# Reading a minibinder's interface with prefoldin subunit 4

The target is prefoldin subunit 4 from Endopterygota: MSSKSDTKNKGTFQPDSDVHITIDDQMKINKFANYNAKVEDLKEELKIKQNELKNLEEAGDEIELLDDDTLIPFLIGEVFMSHDLSRTQELLVEAKEKKKQEIENIQKLSKDIQDKMGELKAHLYGRFGSNIYLENDE

The starting design is a 73-residue minibinder: SEEEVIEKILEFSKKLVKGKPELTKEEFEEIVKKTLELLKEEGFTFTPKEEKIVLIQIRLFIRQILSYGLYNQ

Folding the sequences together gives this model.
């Protein structure tokens, strides 16, 4: 019933009680978790935007099957307005470019956050080695 | 009339896509088929050539609904 074995290691870190987590370490662990959650949100947003771009690209392919004088409804604001094929193709190019820019912006932000996560991971693994696990399965 | 068909395509397609931010390929094709069925139930008739055009118009509407996030309206 020696208090020595329980109290000599403080009793707060069960698997390897000679490893100490500082407040700074805990803040870095929390920051990594927050960045990971943000990256997961960005991956989901990216998937949505990529699907939206795919739909616009497929729409472009499909309108090439129509006669030039077929009126094609196109969304402007919240109102569908009919346009000829030529004008519809111009509107599709503009919509695709906007969507591509949105996708590029999401990819850049995701990469920046992942780089910061890599820096935190390197620091925490340097401190704790195999005593910490920061990987996620996405 | 062509304008009446277009209005009904919008009406039926929005209803069928409501609340669905993403569609699998199978779900997309089922909504396209259902939209055409609803048009025929409304009394519209199509030659085979017209039906191909209407199917393309239905696909274009659904893709625009998905592309602009209109599935929550």
């Amino acid at each position: 019933m020696s208090s020595k074995s329980d109290t000599k290691n403080k009793g707060t870190f069960q698997p390897d009680s000679d490893v100490h987590i500082t407040i700074d370490d805990q803040m870095k662990i929390n920051k990594f978790a927050n960045y990971n959650a943000k990256v997961e949100d960005l991956k989901e947003e990216l998937k949505i935007k990529q699907n939206e771009l795919k739909n616009l690209e497929e729409a472009g392919d499909e309108i090439e099957l129509l006669d030039d004088d077929t009126l094609i409804p196109f969304l402007i604001g919240e109102v569908f307005m009919s346009h000829d094929l030529s004008r519809t193709q111009e509107l599709l190019v503009e919509a695709k470019e906007k969507k591509k820019q949105e996708i590029e912006n999401i990819q850049k932000l995701s990469k920046d956050i992942q780089d910061k996560m890599g820096e935190l991971k390197a620091h925490l693994y340097g401190r704790f080695g195999s005593n910490i696990y920061l990987e996620n399965d996405e | 009339s062509e304008e009446e068909v277009i209005e009904k395509i919008l009406e039926f397609s929005k209803k069928l896509v409501k609340g669905k931010p993403e569609l699998t390929k199978e779900e997309f094709e089922e909504i396209v088929k259902k939209t055409l069925e609803l048009l025929k139930e409304e009394g519209f008739t199509f030659t085979p050539k017209e039906e191909k055009i209407v199917l393309i118009q239905i696909r274009l509407f659904i893709r625009q609904i998905l592309s602009y996030g209109l599935y929550n309206q």

The site has two main parts. One is a target helix that presents Asn51, Asn55, Leu56, Glu58, Ala59, Glu62 and Ile63, a mixture of polar and hydrophobic side chains. The other is a largely hydrophobic strand surface carrying Pro73, Phe74, Leu75 and Phe80. The target's Leu71 lies in the connecting loop, and Ala95 and Lys99 sit on a further helical stretch.

All structures here are computed, and every effect on binding is a judgment drawn from a modelled interface rather than a measurement. Each round makes one or more substitutions in the parent, meaning the best binder so far, and is compared with it. The first parent is the starting design, which cannot be placed on the target with confidence.

## Along the target helix and beside Phe80

Round 1 makes S67A, and predicted affinity goes up sharply. With serine at this position in the binder's third helix, there is no reliable docking arrangement. With alanine, the binder settles onto the site and Ala67 rests against target Leu56. The likely reason is that a hydroxyl is costly to bury beside a leucine, which offers it no side-chain partner, whereas a methyl group suits that environment. S67A is carried forward.

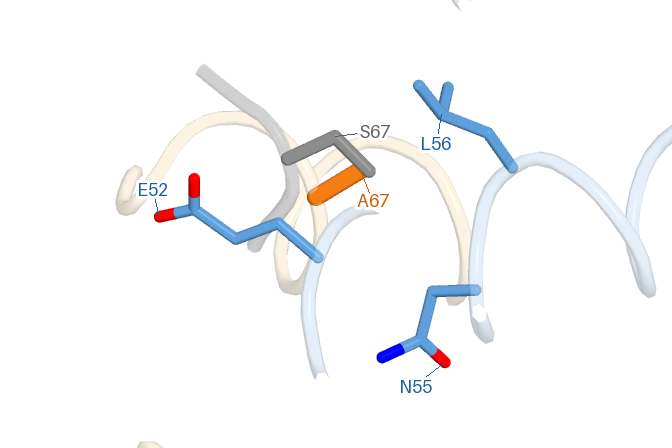
S67A is shown near target Glu52, Asn55 and Leu56, with the old side chain in gray, the new one in orange and target residues in blue. Throughout, dashed lines are the polar contacts of just the one model drawn; the text counts only contacts that most of the models share.

In round 2, the modelled interaction of the L10I variant loses strength against the parent. Leu10, in the binder's first helix, lies against target Phe80. Isoleucine does too, and binder Glu2 even picks up a contact with target Leu71. The contacts alone don't explain the decline, though branching nearer the backbone may fit the ring less well. Leu10 stays.

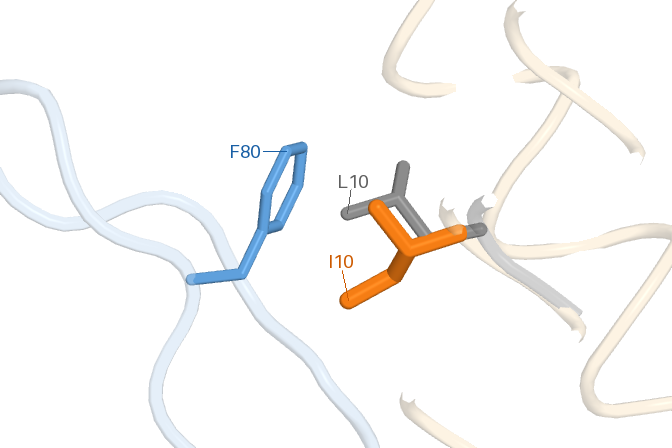
L10I is shown beside target Phe80.

Round 3 pairs E22T with L66N, which is predicted to reduce affinity greatly. In the parent, the binder's loop residue Glu22 touches target Asn51, and Leu66 in the third helix leans on target Asn55. The variant has no dependable placement. Losing leucine's nonpolar surface is a plausible cause, but the two substitutions cannot be separated, and neither is kept.

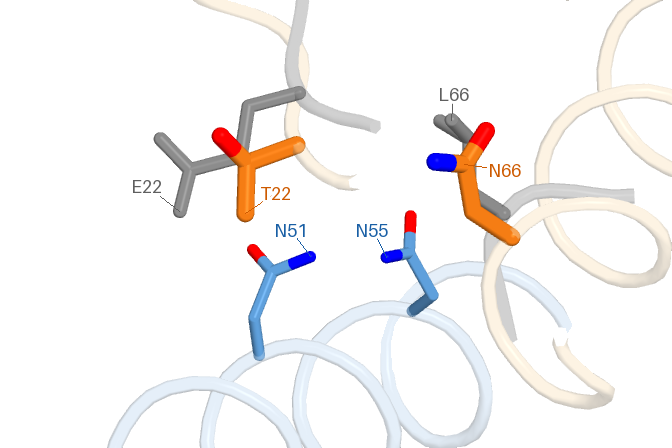
L66N and E22T are shown with target Asn51 and Asn55.

For predicted binding, round 4's combination of L10W and L66S is harmful. Binder Trp10 still meets target Phe80 and binder Ser66 still meets target Asn55, but the binder's Leu70 loses its own contact with Phe80. The bulky indole may disturb the packing around that ring, or serine may cover too little of Asn55. The parent is unchanged.

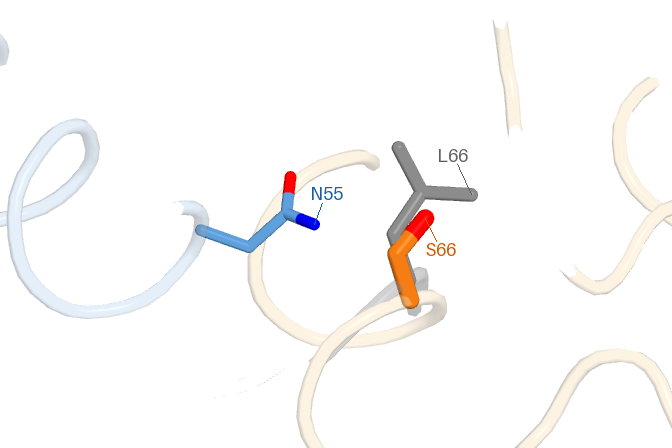
L66S is shown next to target Asn55.

## Between the target helix and strands

Introducing Q64L in round 5 leaves predicted affinity about the same. Gln64, in the binder's third helix, hydrogen-bonds to the backbone of target Pro73 and Leu75 while lying against Phe74 and Phe80. Leucine keeps the aromatic contacts but gives up the hydrogen bonds, and binder Arg63 stops packing against target Asn55. Perhaps the easier burial of leucine offsets those losses. With no clear gain, Gln64 stays.

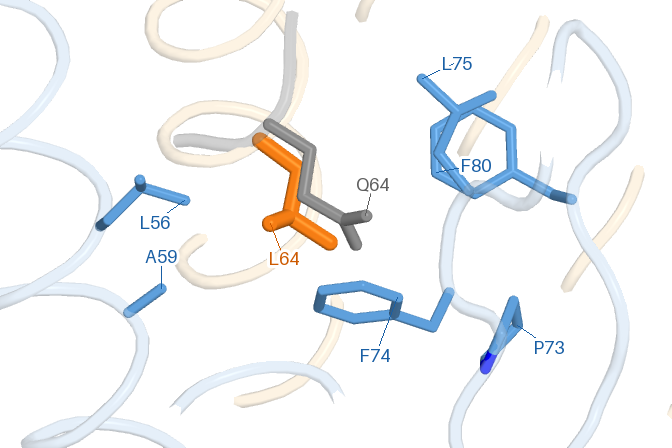
Q64L is shown among target Leu56, Ala59, Pro73, Phe74, Leu75 and Phe80.

Round 6 combines A67L and L70S, and predicted affinity drops steeply. The parent sets Ala67 against target Leu56, and Leu70, in the loop after the third helix, against target Phe80. The variant no longer docks convincingly. Leucine could crowd a space that fits alanine, and serine takes a hydrophobic partner away from the ring. Either could be responsible, and both are dropped.

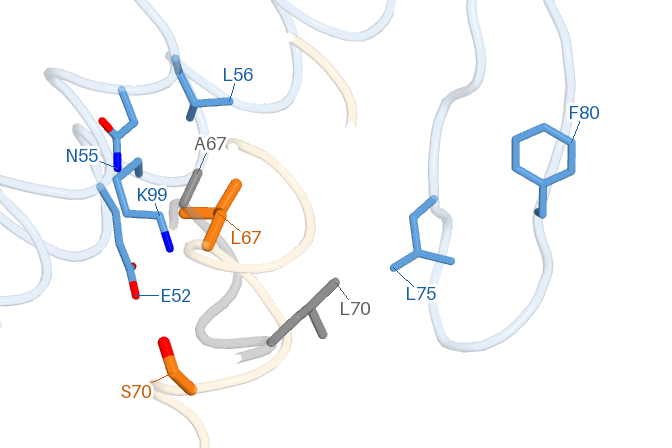
A67L and L70S are shown with target residues including Leu56, Leu75 and Phe80.

In round 7, the variant carrying L10A and A67S makes a far weaker computed interaction than the parent. Where binder Leu10 met target Phe80 and binder Ala67 met target Leu56, there is now no trustworthy interface to inspect. Restoring Ser67 may be enough to explain this, since the starting design behaves the same way, so we learn little about shortening Leu10. The parent stands.

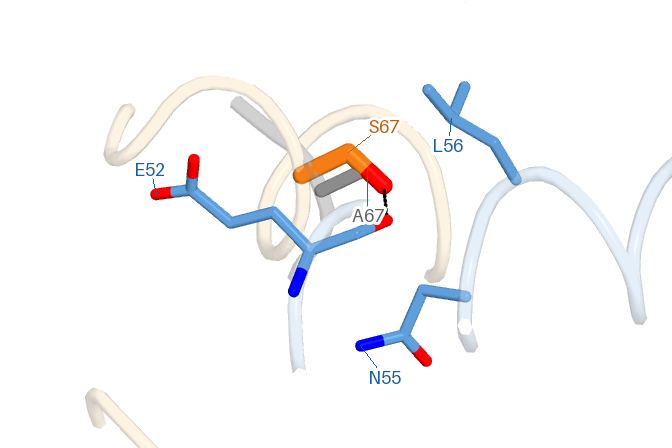
A67S is shown near target Glu52, Asn55 and Leu56.

L70V, in round 8, is predicted to reduce affinity severely. The parent's Leu70 reaches target Phe80, but with valine the binder's whole placement becomes uncertain. Both side chains are hydrophobic, so the difference probably lies in reach and shape: valine is a carbon shorter and branches next to the backbone. Leu70 is retained.

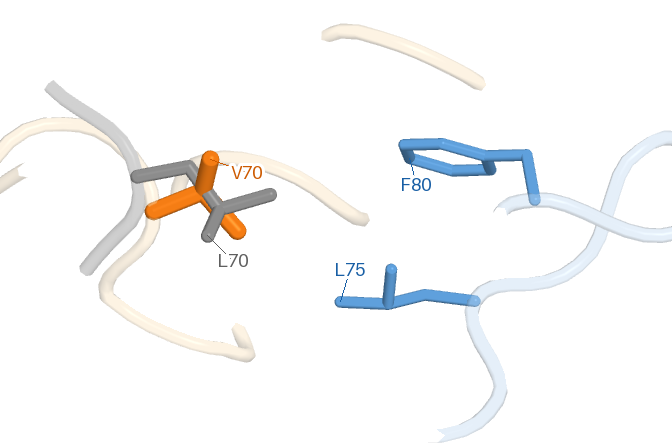
L70V is shown with target Leu75 and Phe80.

## The polar side of the target helix

For predicted binding, E22D in round 9 makes little difference. The binder's loop residue trades its contact with target Asn51 for a salt bridge to target Lys54. Exposed ion pairs compete with water and often bring little net benefit, which may be why this is an even exchange. Glu22 stays.

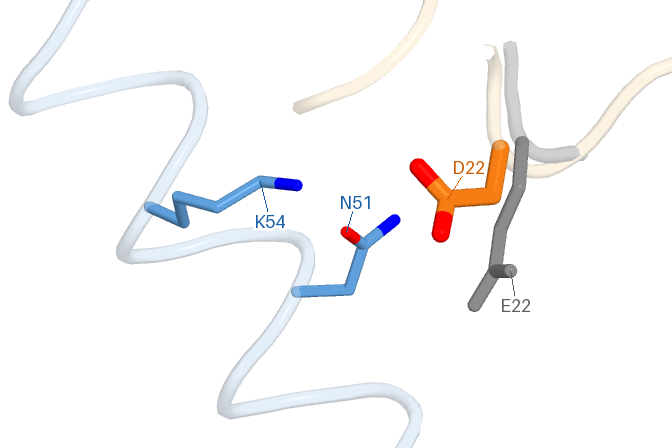
E22D is shown with target Asn51 and Lys54.

Introducing R59E in round 10 lowers the expected affinity. Arg59, in the binder's third helix, lies against target Glu62. Glutamate replaces that positive side chain with a negative one close to the same carboxylate, so repulsion is the natural inference. The parent keeps its arginine.

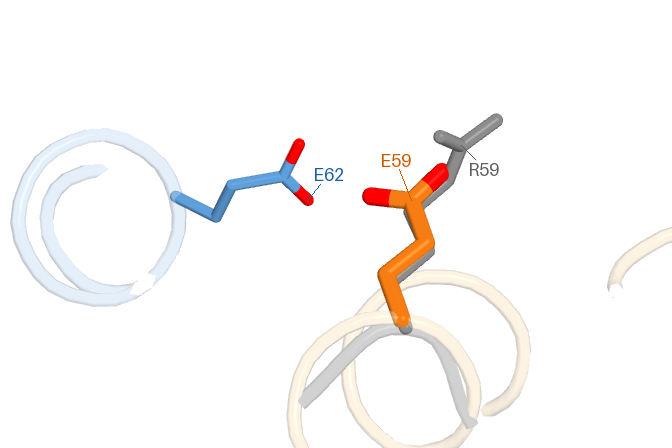
R59E is shown beside target Glu62.

Round 11 makes L66H, and predicted affinity goes down. Histidine lies against target Asn55 as leucine did, but binder Phe61 loses contact with target Pro73 on the other side of the site. The more polar, rigid ring may shift how the third helix sits. Evidently a polar target residue need not call for a polar partner, and L66H is set aside.

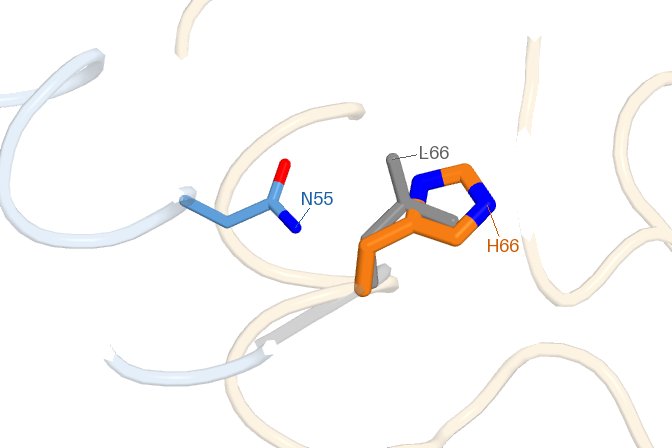
L66H is shown against target Asn55.

In round 12, the L66F variant's modelled interaction is weaker than the parent's. Phenylalanine only grazes target Glu52 and Asn55. Binder Phe61 again leaves target Pro73, while binder Glu2 gains a contact with target Leu71. Taken with histidine, this suggests that position 66 prefers leucine's aliphatic shape to a flat ring, even a hydrophobic one. Leu66 remains.

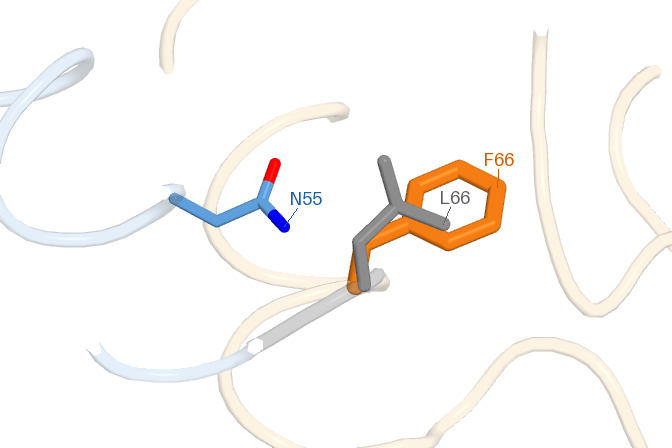
L66F is shown near target Asn55.

## Around target Leu56

Round 13's Y68F is predicted to enhance affinity greatly over the parent. Tyr68, at the end of the binder's third helix, contacts target Leu56 and Leu75. Phenylalanine keeps both and also reaches target Phe74 and Ala95, while binder Leu70 gains a contact with target Leu75. Only a hydroxyl has been removed, and its absence probably lets the ring settle more fully into this nonpolar pocket. Y68F joins S67A in the parent.

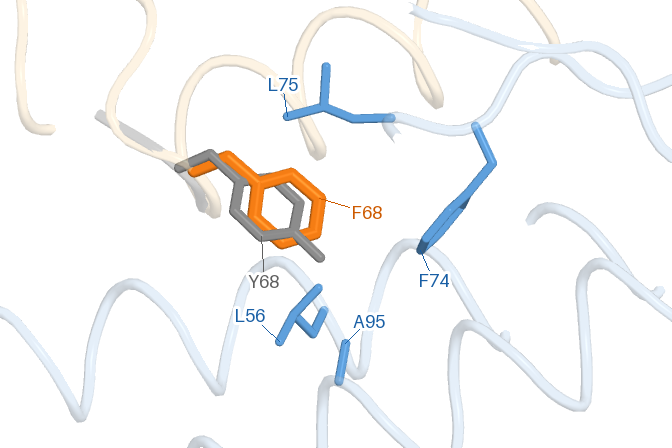
Y68F is shown among target Leu56, Phe74, Leu75 and Ala95.

For computed binding, P21S with A67L in round 14 is very harmful. In the parent, the backbone of binder loop residue Pro21 hydrogen-bonds to target Asn51, and binder Ala67 touches target Leu56. The variant finds no secure position. Both variants containing Leu67 behave this way, which points toward crowding, but each carries a second substitution, and here serine could also loosen the loop. Neither change is kept.

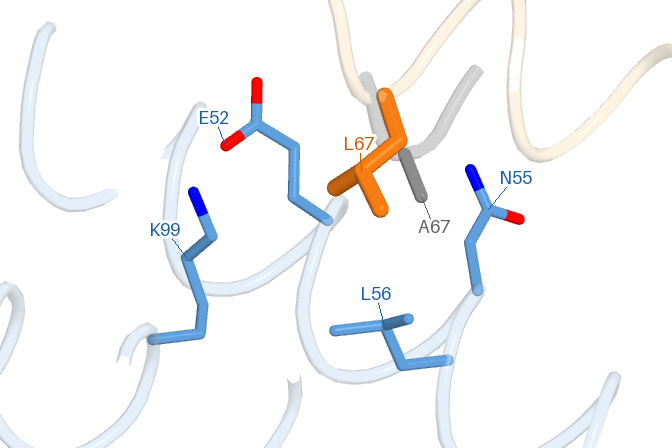
A67L is shown with target Glu52, Asn55, Leu56 and Lys99.

## Across target Asn55, Glu58 and Ala59

Introducing R63L and Q64I in round 15 decreases predicted affinity by a wide margin. Arg63, in the binder's third helix, stretches over target Asn55, Glu58 and Ala59, with a hydrogen bond to Asn55 and a salt bridge to Glu58. Leucine retains only the packing against Glu58 and Ala59. Binder Ile64 still touches target Phe74 and Phe80 but lacks glutamine's hydrogen bonds to the strand.

The changes spread further. Binder Leu60 leaves target Glu62 and Ile63, and binder Pro21 loses its bond to target Asn51. Meanwhile binder Glu2 gains packing and a backbone hydrogen bond at target Leu71, and binder Leu10 reaches target Pro73. This looks like a tilt away from the target helix toward the strand, though it cannot be assigned to either substitution. Both are discarded.

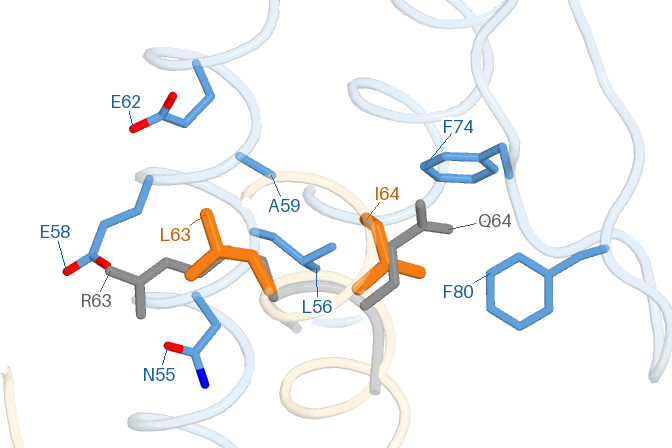
R63L and Q64I are shown with target residues including Asn55, Glu58, Ala59, Phe74 and Phe80.

Round 16 makes R63P, and predicted affinity falls a long way. The binder can no longer be reliably placed. Proline cannot reproduce arginine's reach across target Asn55, Glu58 and Ala59, and it lacks the amide hydrogen needed within a helix, so it probably also distorts the binder's main contact surface. The parent is unchanged.

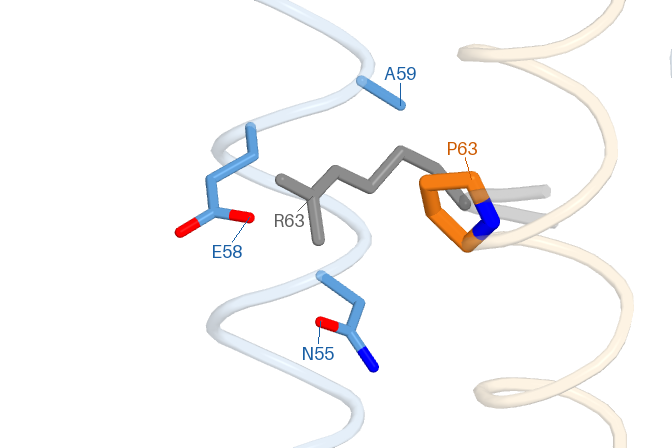
R63P is shown near target Asn55, Glu58 and Ala59.

In round 17, the modelled interaction of the variant with F61V and R63Y gains strength over the parent. Binder Tyr63 covers target Asn55, Glu58 and Ala59 as arginine did, without the hydrogen bond or salt bridge. On the same binder helix, Val61 keeps phenylalanine's contact with target Pro73 but no longer reaches Phe80. Binder Pro21 also loses its bond to target Asn51.

These losses don't explain an improvement. Tyrosine may offer a broad surface with less flexibility to surrender, or valine may ease crowding near target Phe80, but neither is tested alone. Both are carried forward.

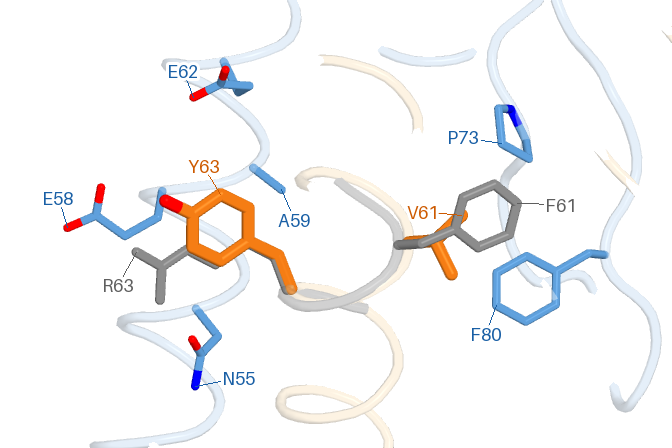
R63Y and F61V are shown with target Asn55, Glu58, Ala59, Glu62, Pro73 and Phe80.

For predicted binding, round 18's pairing of R59G and Y63N is highly damaging. Binder Gly59 makes no consistent contact where arginine met target Glu62, and binder Asn63 touches target Asn55 but no longer Glu58 or Ala59. Reduced coverage of the target helix is the likely cause, and glycine may also destabilize the binder's helix. The parent stands.

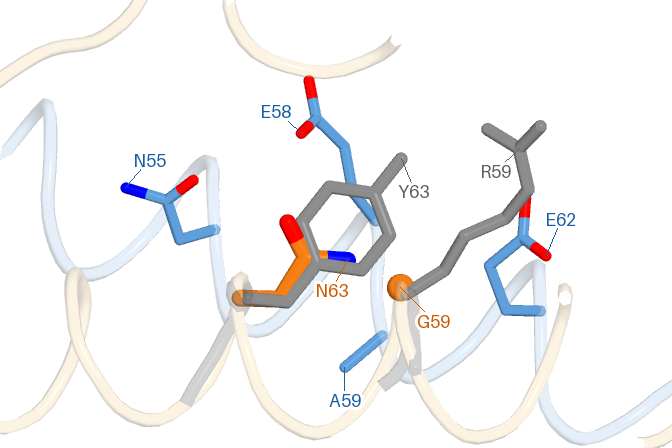
Y63N and R59G are shown with target Asn55, Glu58, Ala59 and Glu62.

## The whole interface

The best design comes from round 17 and carries F61V, R63Y, S67A and Y68F. It ranks far above the start, and its interface is predicted with confidence.

Its sequence is: SEEEVIEKILEFSKKLVKGKPELTKEEFEEIVKKTLELLKEEGFTFTPKEEKIVLIQIRLVIYQILAFGLYNQ

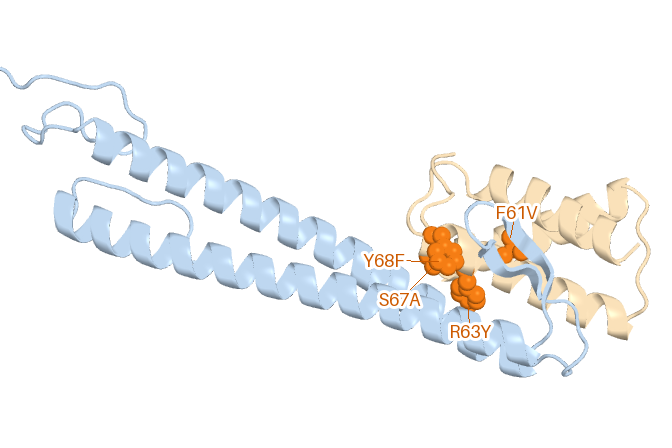
The whole final complex is shown with the target in pale blue, the binder in pale orange and the side chains that differ from the start as orange spheres.

The predictions favor an unbroken third helix that spans the target's helix and strands. The clearest preferences are at target Leu56, where binder Ala67 and Phe68 each do far better than their hydroxyl-bearing counterparts. Leucine is preferred at binder positions 10 and 70, against target Phe80, and at 66, against target Asn55. Binder Ile56 and Leu60 add packing around target Glu62, and binder Gln57 bonds to the backbone of target Leu71, though these three positions are not varied.

Facing the target's acidic residues, the predictions favor Arg59 and a side chain at 63 large enough to span target Asn55 to Ala59, with tyrosine doing best when accompanied by Val61. There is some freedom at binder position 64, where glutamine and leucine are comparable, and at 22, where either acidic residue serves. The changes to avoid are a negative charge at 59, proline at 63, rings at 66, isoleucine at 10, valine at 70 and, less certainly, added bulk at 67.